A binder for this site on a winged helix-turn-helix transcriptional regulator from the Bacteroidota/Chlorobiota group faced a mixed chemical problem. The largely helical surface placed nonpolar side chains beside glutamates, lysines and arginines, so covering the greasy parts also meant accommodating charges of both signs.

The target sequence was: MPVTKKQPIKKEECTQYMLPLRDALNVLSGKWKIIILLALSMKDYRFKELQGEIDGIAAKMLSKELKELEENELIKRTVYDTMPIAIVYSITPYGKSLENVIEELRKWGLKHRKRIIKPVGGVIF

The starting design, a helical minibinder of 76 residues, was: SEEIEEEEKEEMKNLTPEQREEGERLVAEFKANPSFENFDKIAEAYKKHKDSDGMPWFRRQYIKYMVVMAQRAFLQ

The predicted pose of the binder on its target:
Amino acid sequence: MPVTKKQPIKKEECTQYMLPLRDALNVLSGKWKIIILLALSMKDYRFKELQGEIDGIAAKMLSKELKELEENELIKRTVYDTMPIAIVYSITPYGKSLENVIEELRKWGLKHRKRIIKPVGGVIF
Amino acid sequence: SEEIEEEEKEEMKNLTPEQREEGERLVAEFKANPSFENFDKIAEAYKKHKDSDGMPWFRRQYIKYMVVMAQRAFLQ
């Protein structure tokens, strides 16, 4: 029985390793998704309340972003059988798990800005 | 909103005097000069107090001012 042999990495296998990174980047992409997640981390909101918390977001854009976040299970849309019917958006535990990811990106970005804003302190003679 | 203000008041009841002085100072510093560095101090205070009864109030400040910073960076 032959000794276990390392197989070369196939193109399909490399793609599979990078898809999770691409998916994470897509979830956080655009100018609204992070802000929406942060707002819902403070409290549950009805649509108009949430729109009021996010400066400059149009209703059509907010609806689109909420649908995408819901499809990724980062938020939950709950319909309450009240008079009138109440629709409430809330962050899920899965959505809350992104808080640490966002904070690590923020911290790295701060270090990166300090590096770039203060380039190597070479003195030119 | 009135709901957020009432929730914040309830959360403030759980702050020690030292936490309250620290938190109010950091928030005032950020409001006077909204910078990445002053926000980072708020973020570090939240991390520092994550295991305390004061944690909800510090988290609220972190999220509130992260929204402010994000709106300035991404939307303006």

In the starting model, the binder's helix 4 lay along the target's Ile35, Leu38 and Met42 and also reached Glu99 and Glu103. Binder helix 3 faced the target stretch from Glu99 to Arg113, while helix 1 touched Met42 and Lys43. All structures and binding outcomes here were predicted by computer, not measured. Each design was made from, and compared with, the best one so far, called the parent.

## Design 1: positions 43, 46, 59 and 63

A43D/Y46K/R59K/I63F was predicted to bind far worse than the parent, and no reliable complex emerged. In the parent, Tyr46 hydrogen-bonded to the target's Glu99, while Arg59 formed a salt bridge with that glutamate and a hydrogen bond to the target backbone at Ser41. Ile63 rested on the target's Leu38 and Met42, and Ala43 grazed its Glu103 and Arg106. The mutations thus altered both partners of Glu99, enlarged a packing residue and added an acid near Glu103. No single change could be blamed.

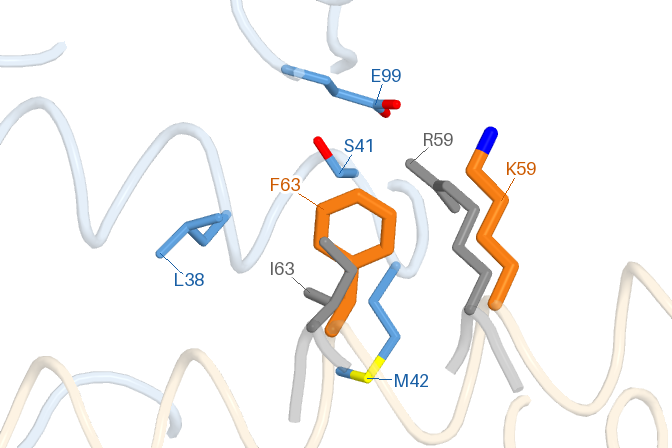
I63F and R59K are shown with target residues Leu38, Ser41, Met42 and Glu99, with old side chains gray, new ones orange and the target's residues blue. Throughout, dashed lines are the polar contacts of just the one model drawn; the text counts only contacts that most of the models share.

## Design 2: position 62

Y62K scored far below the parent and could not be placed on the target with confidence. Tyr62, in helix 4, had lain against the target's Glu99 and Glu103 and hydrogen-bonded to the latter. Lysine might seem a natural partner for two acids, but its flexible chain probably could not replace a broad, rigid ring holding a hydroxyl in position.

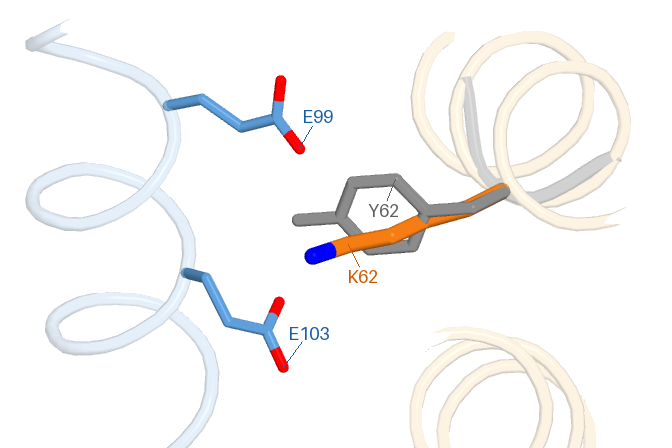
Y62K is laid onto the parent's pose beside target residues Glu99 and Glu103.

## Design 3: positions 60, 63, 67 and 75

With R60L/I63M/V67P/L75T, the modelled interface deteriorated sharply, leaving no dependable pose. All four positions lay in helix 4. Arg60 had only brushed the target's Met42, but Ile63 and Val67 had covered its Leu38, and Leu75 had met its Lys31, Trp32 and Ile35. Proline lacks the amide hydrogen that a helix needs, and threonine offers less nonpolar surface than leucine. Either could have contributed, although the effects were not separated.

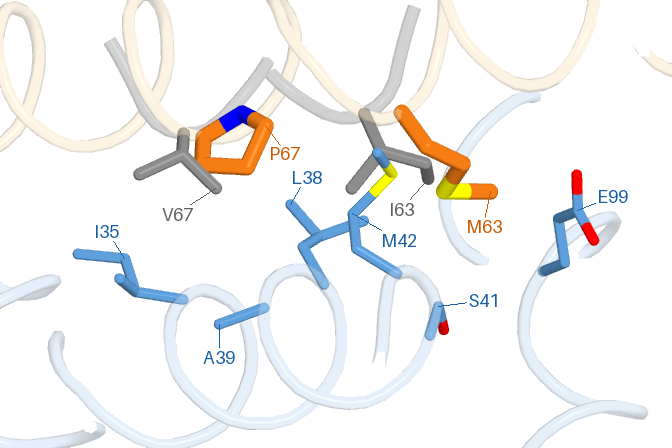
I63M and V67P are shown with target residues Ile35, Leu38, Ala39, Ser41, Met42 and Glu99.

## Design 4: position 59

R59S was expected to be a much weaker binder, and its placement on the target was uncertain. The long Arg59 side chain had linked helix 4 to two parts of the target, the Glu99 carboxylate and the Ser41 backbone. Serine has neither the charge nor the reach to do this, which probably accounted for the loss.

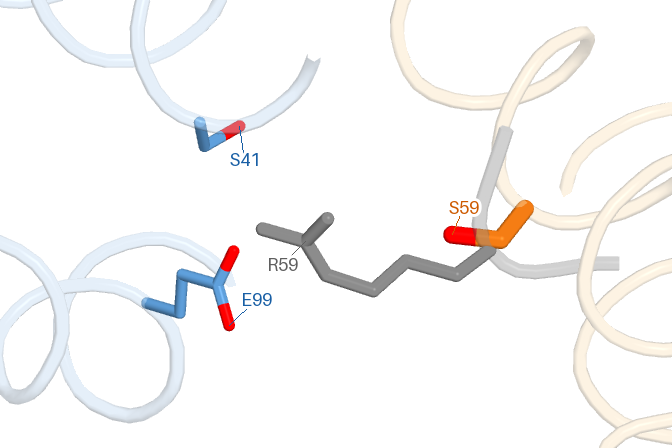
R59S is shown with target residues Ser41 and Glu99.

## Design 5: position 46

Y46I was predicted to bind much worse, with no well-defined complex. Isoleucine kept a hydrophobic side chain in helix 3 but removed the hydroxyl that had bonded to the target's Glu99. The result suggested that this position needed the reach and polar tip of tyrosine, although the ring might also have supported the binder's own fold.

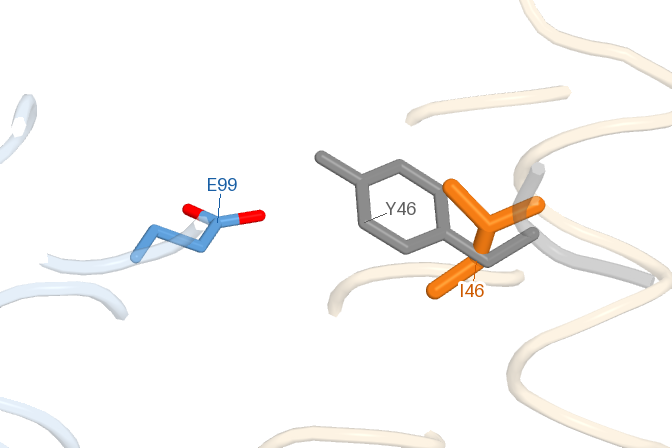
Y46I is laid onto the parent's pose beside target residue Glu99.

## Design 6: position 60

R60E scored far below the parent and yielded no trustworthy pose. Because Arg60 had made only glancing contact with the target's Met42, the contacts did not explain so large an effect. Reversing a charge next to the binder's Arg59 may have disturbed the local electrostatics.

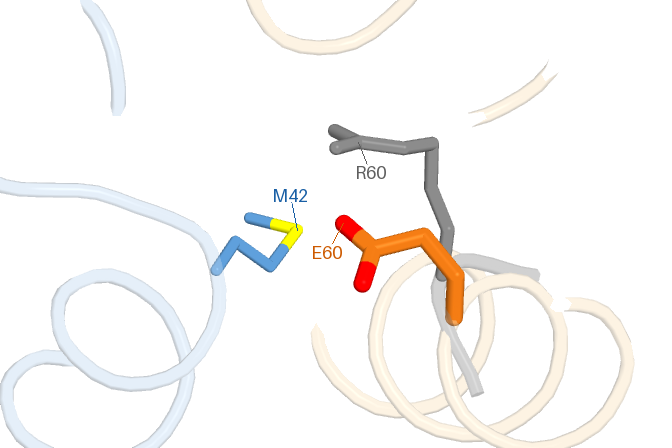
R60E is shown with target residue Met42.

## Design 7: position 71

The modelled interface improved with Q71K. Gln71, toward the end of helix 4, had rested against the target's Ile35 and Asp55 and hydrogen-bonded to the backbone of Glu53. Lysine kept that hydrogen bond and added a salt bridge to the Glu53 side chain. Charge pairing at this acidic spot apparently outweighed the loss of the glutamine's packing and of the contact between the binder's Ala70 and Ile35. This design became the parent.

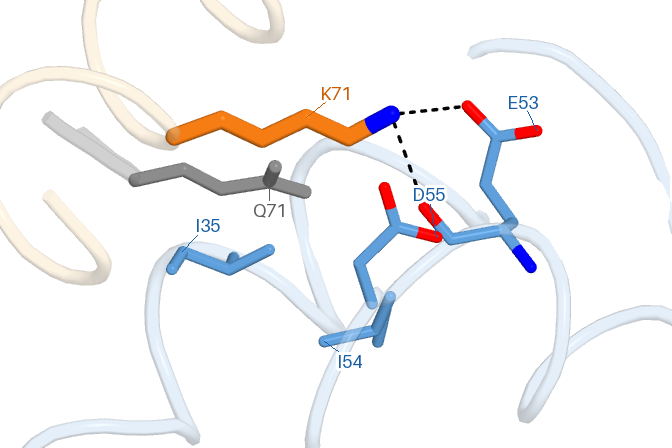
Q71K is shown with target residues Ile35, Glu53, Ile54 and Asp55.

## Design 8: position 36

F36D was predicted to bind better than its parent. Phe36, in helix 3, had leaned on the target's Leu110 and Arg113. Aspartate still touched Leu110 and now formed a salt bridge with Arg113. Although a large hydrophobic group was lost, a small acid seemed the better match for this basic edge of the site. The mutation was carried forward alongside Q71K.

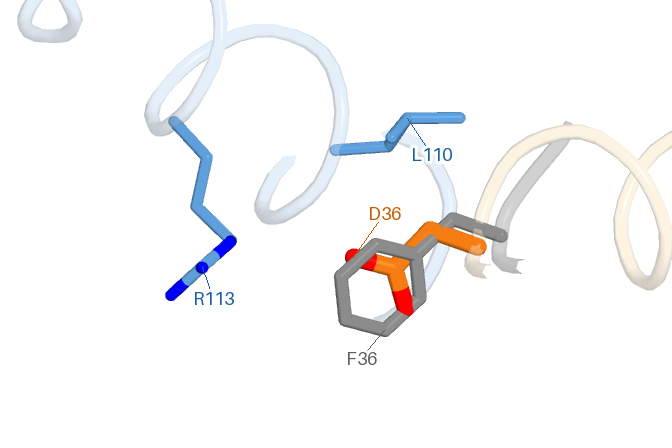
F36D is shown with target residues Leu110 and Arg113.

## Design 9: position 67

V67F was expected to be a stronger binder. Valine had reached only the target's Leu38, whereas the phenylalanine ring spread across Ile35, Leu38, Ala39, Met42 and Glu53. The binder's Ile63 lost its contact with Met42 in the process. Fuller coverage of the nonpolar patch was a plausible source of the gain, and Phe67 passed into the next parent.

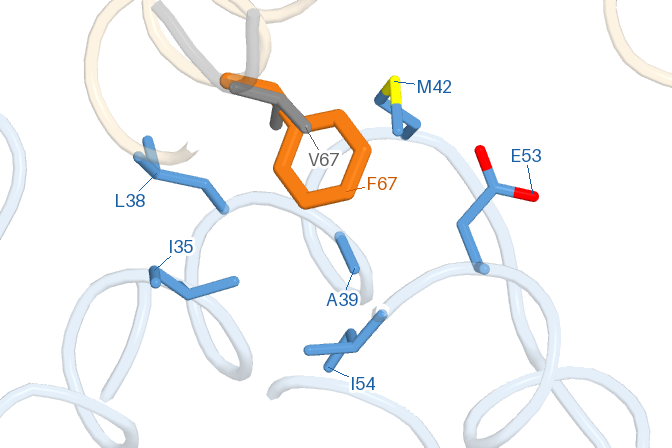
V67F is shown with target residues Ile35, Leu38, Ala39, Met42, Glu53 and Ile54.

## Design 10: position 71

K71Y scored below the parent. Tyrosine gave up the lysine's hydrogen bond to the target backbone at Glu53, instead lying against Ile54 and Asp55 and bonding to the Asp55 backbone. Elsewhere, the binder's Phe74 gained contact with the target's Ile34, but Phe67 no longer packed against Glu53, nor Tyr46 against Glu99. As with glutamine, a neutral side chain appeared to suit this acidic region less well than a cation, and Lys71 stayed.

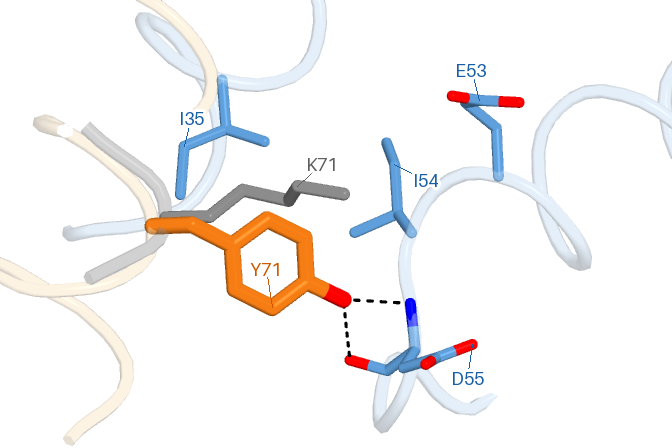
K71Y is shown with target residues Ile35, Glu53, Ile54 and Asp55.

## Design 11: position 2

E2K left predicted binding essentially unchanged. Neither glutamate nor lysine at this position near the start of helix 1 made lasting contact with the target, so the charge reversal probably had little to act on. The parent was retained.

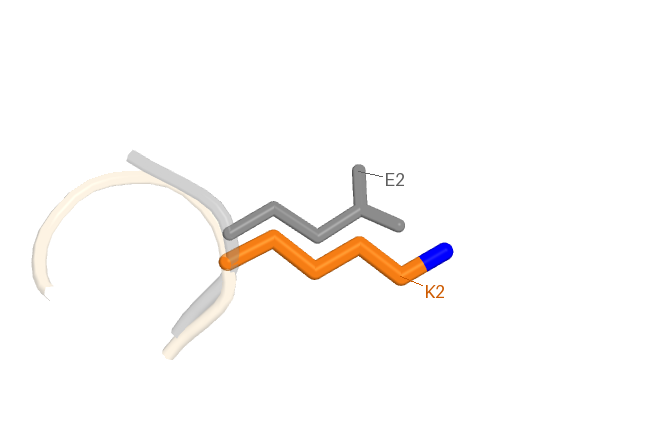
E2K is shown with no target residue close enough to be drawn.

## Design 12: position 47

K47R scored about level with the parent. Lys47, in helix 3, had sat near the like-charged Lys107 of the target. Arginine formed a salt bridge with the target's Glu103 but lay close to both Arg106 and Lys107, and the binder's Asp36 lost touch with Leu110. Attraction and repulsion may have roughly cancelled, and the mutation was not kept.

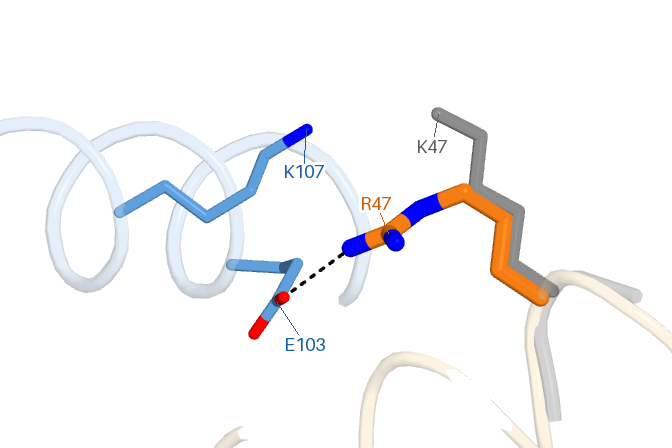
K47R is shown with target residues Glu103 and Lys107.

## Design 13: position 59

R59K, now tested alone, was predicted to bind worse. Arg59 had formed a salt bridge with the target's Glu99, which lysine scarcely reached, and the binder's Tyr46 also stopped packing against that glutamate. Taken with the serine result, this implied that positive charge was not enough, and that the length and branched hydrogen-bonding head of arginine mattered. Arg59 remained.

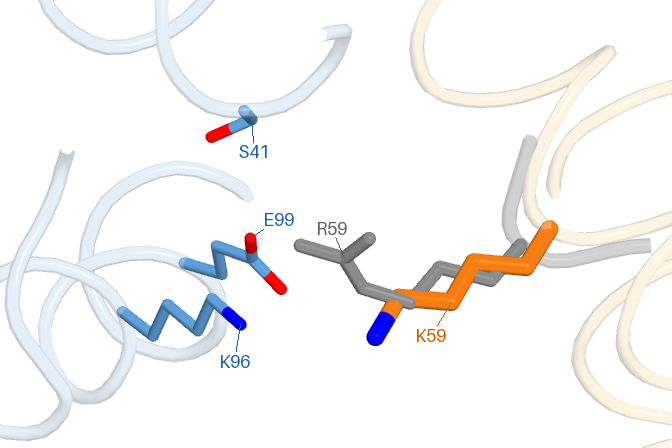
R59K is shown with target residues Ser41, Lys96 and Glu99.

## Design 14: position 37

With E37D, the modelled interface neither improved nor deteriorated appreciably. Glu37, in helix 3, had made only marginal contact with the target's Lys114, whereas aspartate formed a salt bridge with it. Ion pairs at an exposed rim compete with water and often contribute little, which may have applied here. The parent was unchanged.

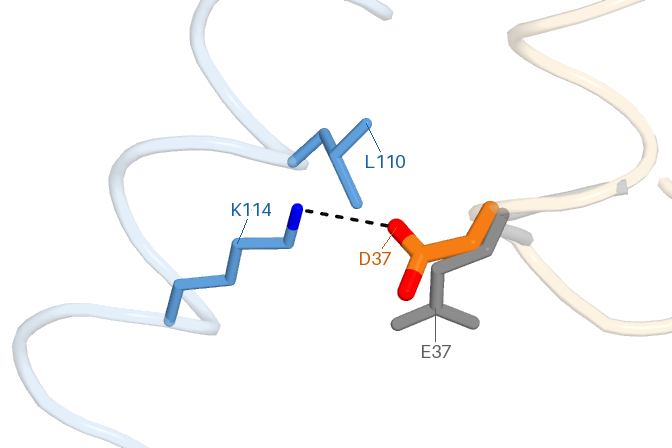
E37D is shown with target residues Leu110 and Lys114.

## Design 15: positions 7, 49, 57 and 67

E7K/H49Y/W57Y/F67Q scored above the parent. Positions 49 and 57 made no persistent target contact before or after mutation. Glu7 had skimmed the target's Met42, and Lys7 skimmed both Met42 and Lys43. Gln67 retained only the Leu38 contact from the broad footprint of phenylalanine, but the binder's Arg60, Ile63 and Lys64 now packed against Met42.

Removing the ring may have let helix 4 settle differently around that methionine. The earlier gain over valine therefore did not mean that an aromatic residue was required. No mutation could be credited individually, and all four were carried forward.

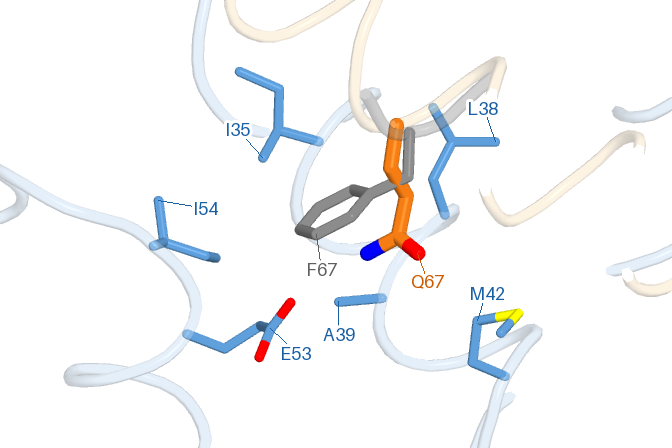
F67Q is shown with target residues Ile35, Leu38, Ala39, Met42, Glu53 and Ile54.

## Design 16: position 43

A43P was expected to be a far weaker binder, and no convincing complex was obtained. Ala43 had only lightly touched the target's Glu103 and Arg106, but it lay within helix 3, between the interface residues Asp40 and Tyr46. Proline probably distorted the helix that positioned them, and the parent was kept.

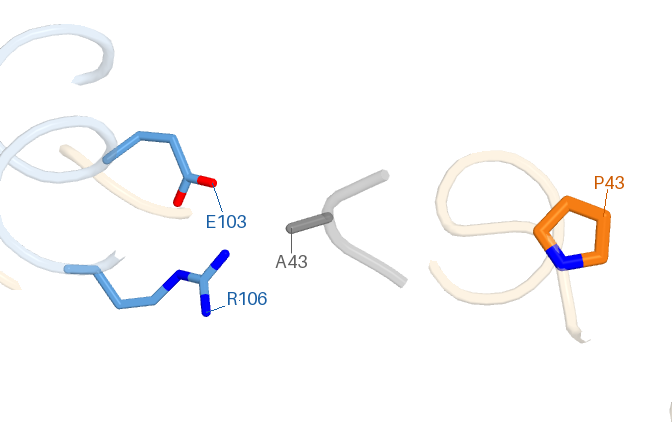
A43P is laid onto the parent's pose beside target residues Glu103 and Arg106.

## The final design and its target

Design 15 was the best overall. It carried E7K/F36D/H49Y/W57Y/V67Q/Q71K relative to the start, had a confidently modelled interface and was predicted to bind far better than the starting design.

Its sequence was: SEEIEEKEKEEMKNLTPEQREEGERLVAEFKANPSDENFDKIAEAYKKYKDSDGMPYFRRQYIKYMQVMAKRAFLQ

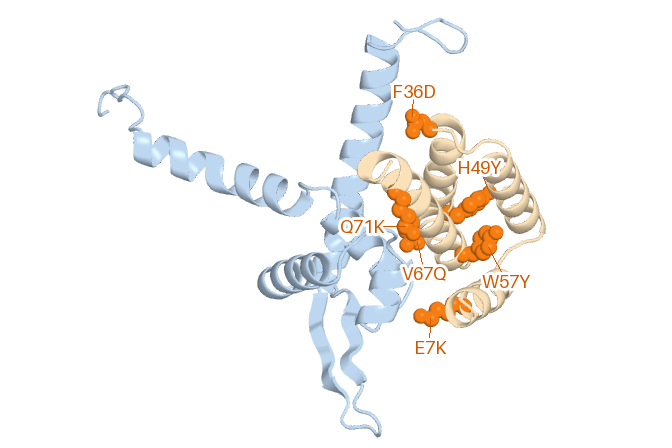
The whole final complex is shown with the target pale blue, the binder pale orange and the side chains that differ from the start as orange spheres.

The predictions favored a binder that met the target's Glu99 and Glu103 with precisely shaped side chains: tyrosines at 46 and 62 and arginine at 59. They also favored a lysine at 71 for the target's Glu53 and an aspartate at 36 by its basic edge, although the bridge to Arg113 did not persist in the final model. Asp40, never varied, paired with the target's Arg106.

On the nonpolar patch, the binder's Ile63, Met66, Phe74 and Leu75 together covered the target's Trp32, Ile35, Leu38 and Met42, though none was tested alone. Position 67 accepted phenylalanine or, in the company of other mutations, glutamine. The predictions argued against proline within the contacting helices, an acid at 60, tyrosine at 71 and the tested replacements at 46, 59 and 62, even the conservative lysine for arginine. Added salt bridges at 37 and 47 brought no predicted benefit.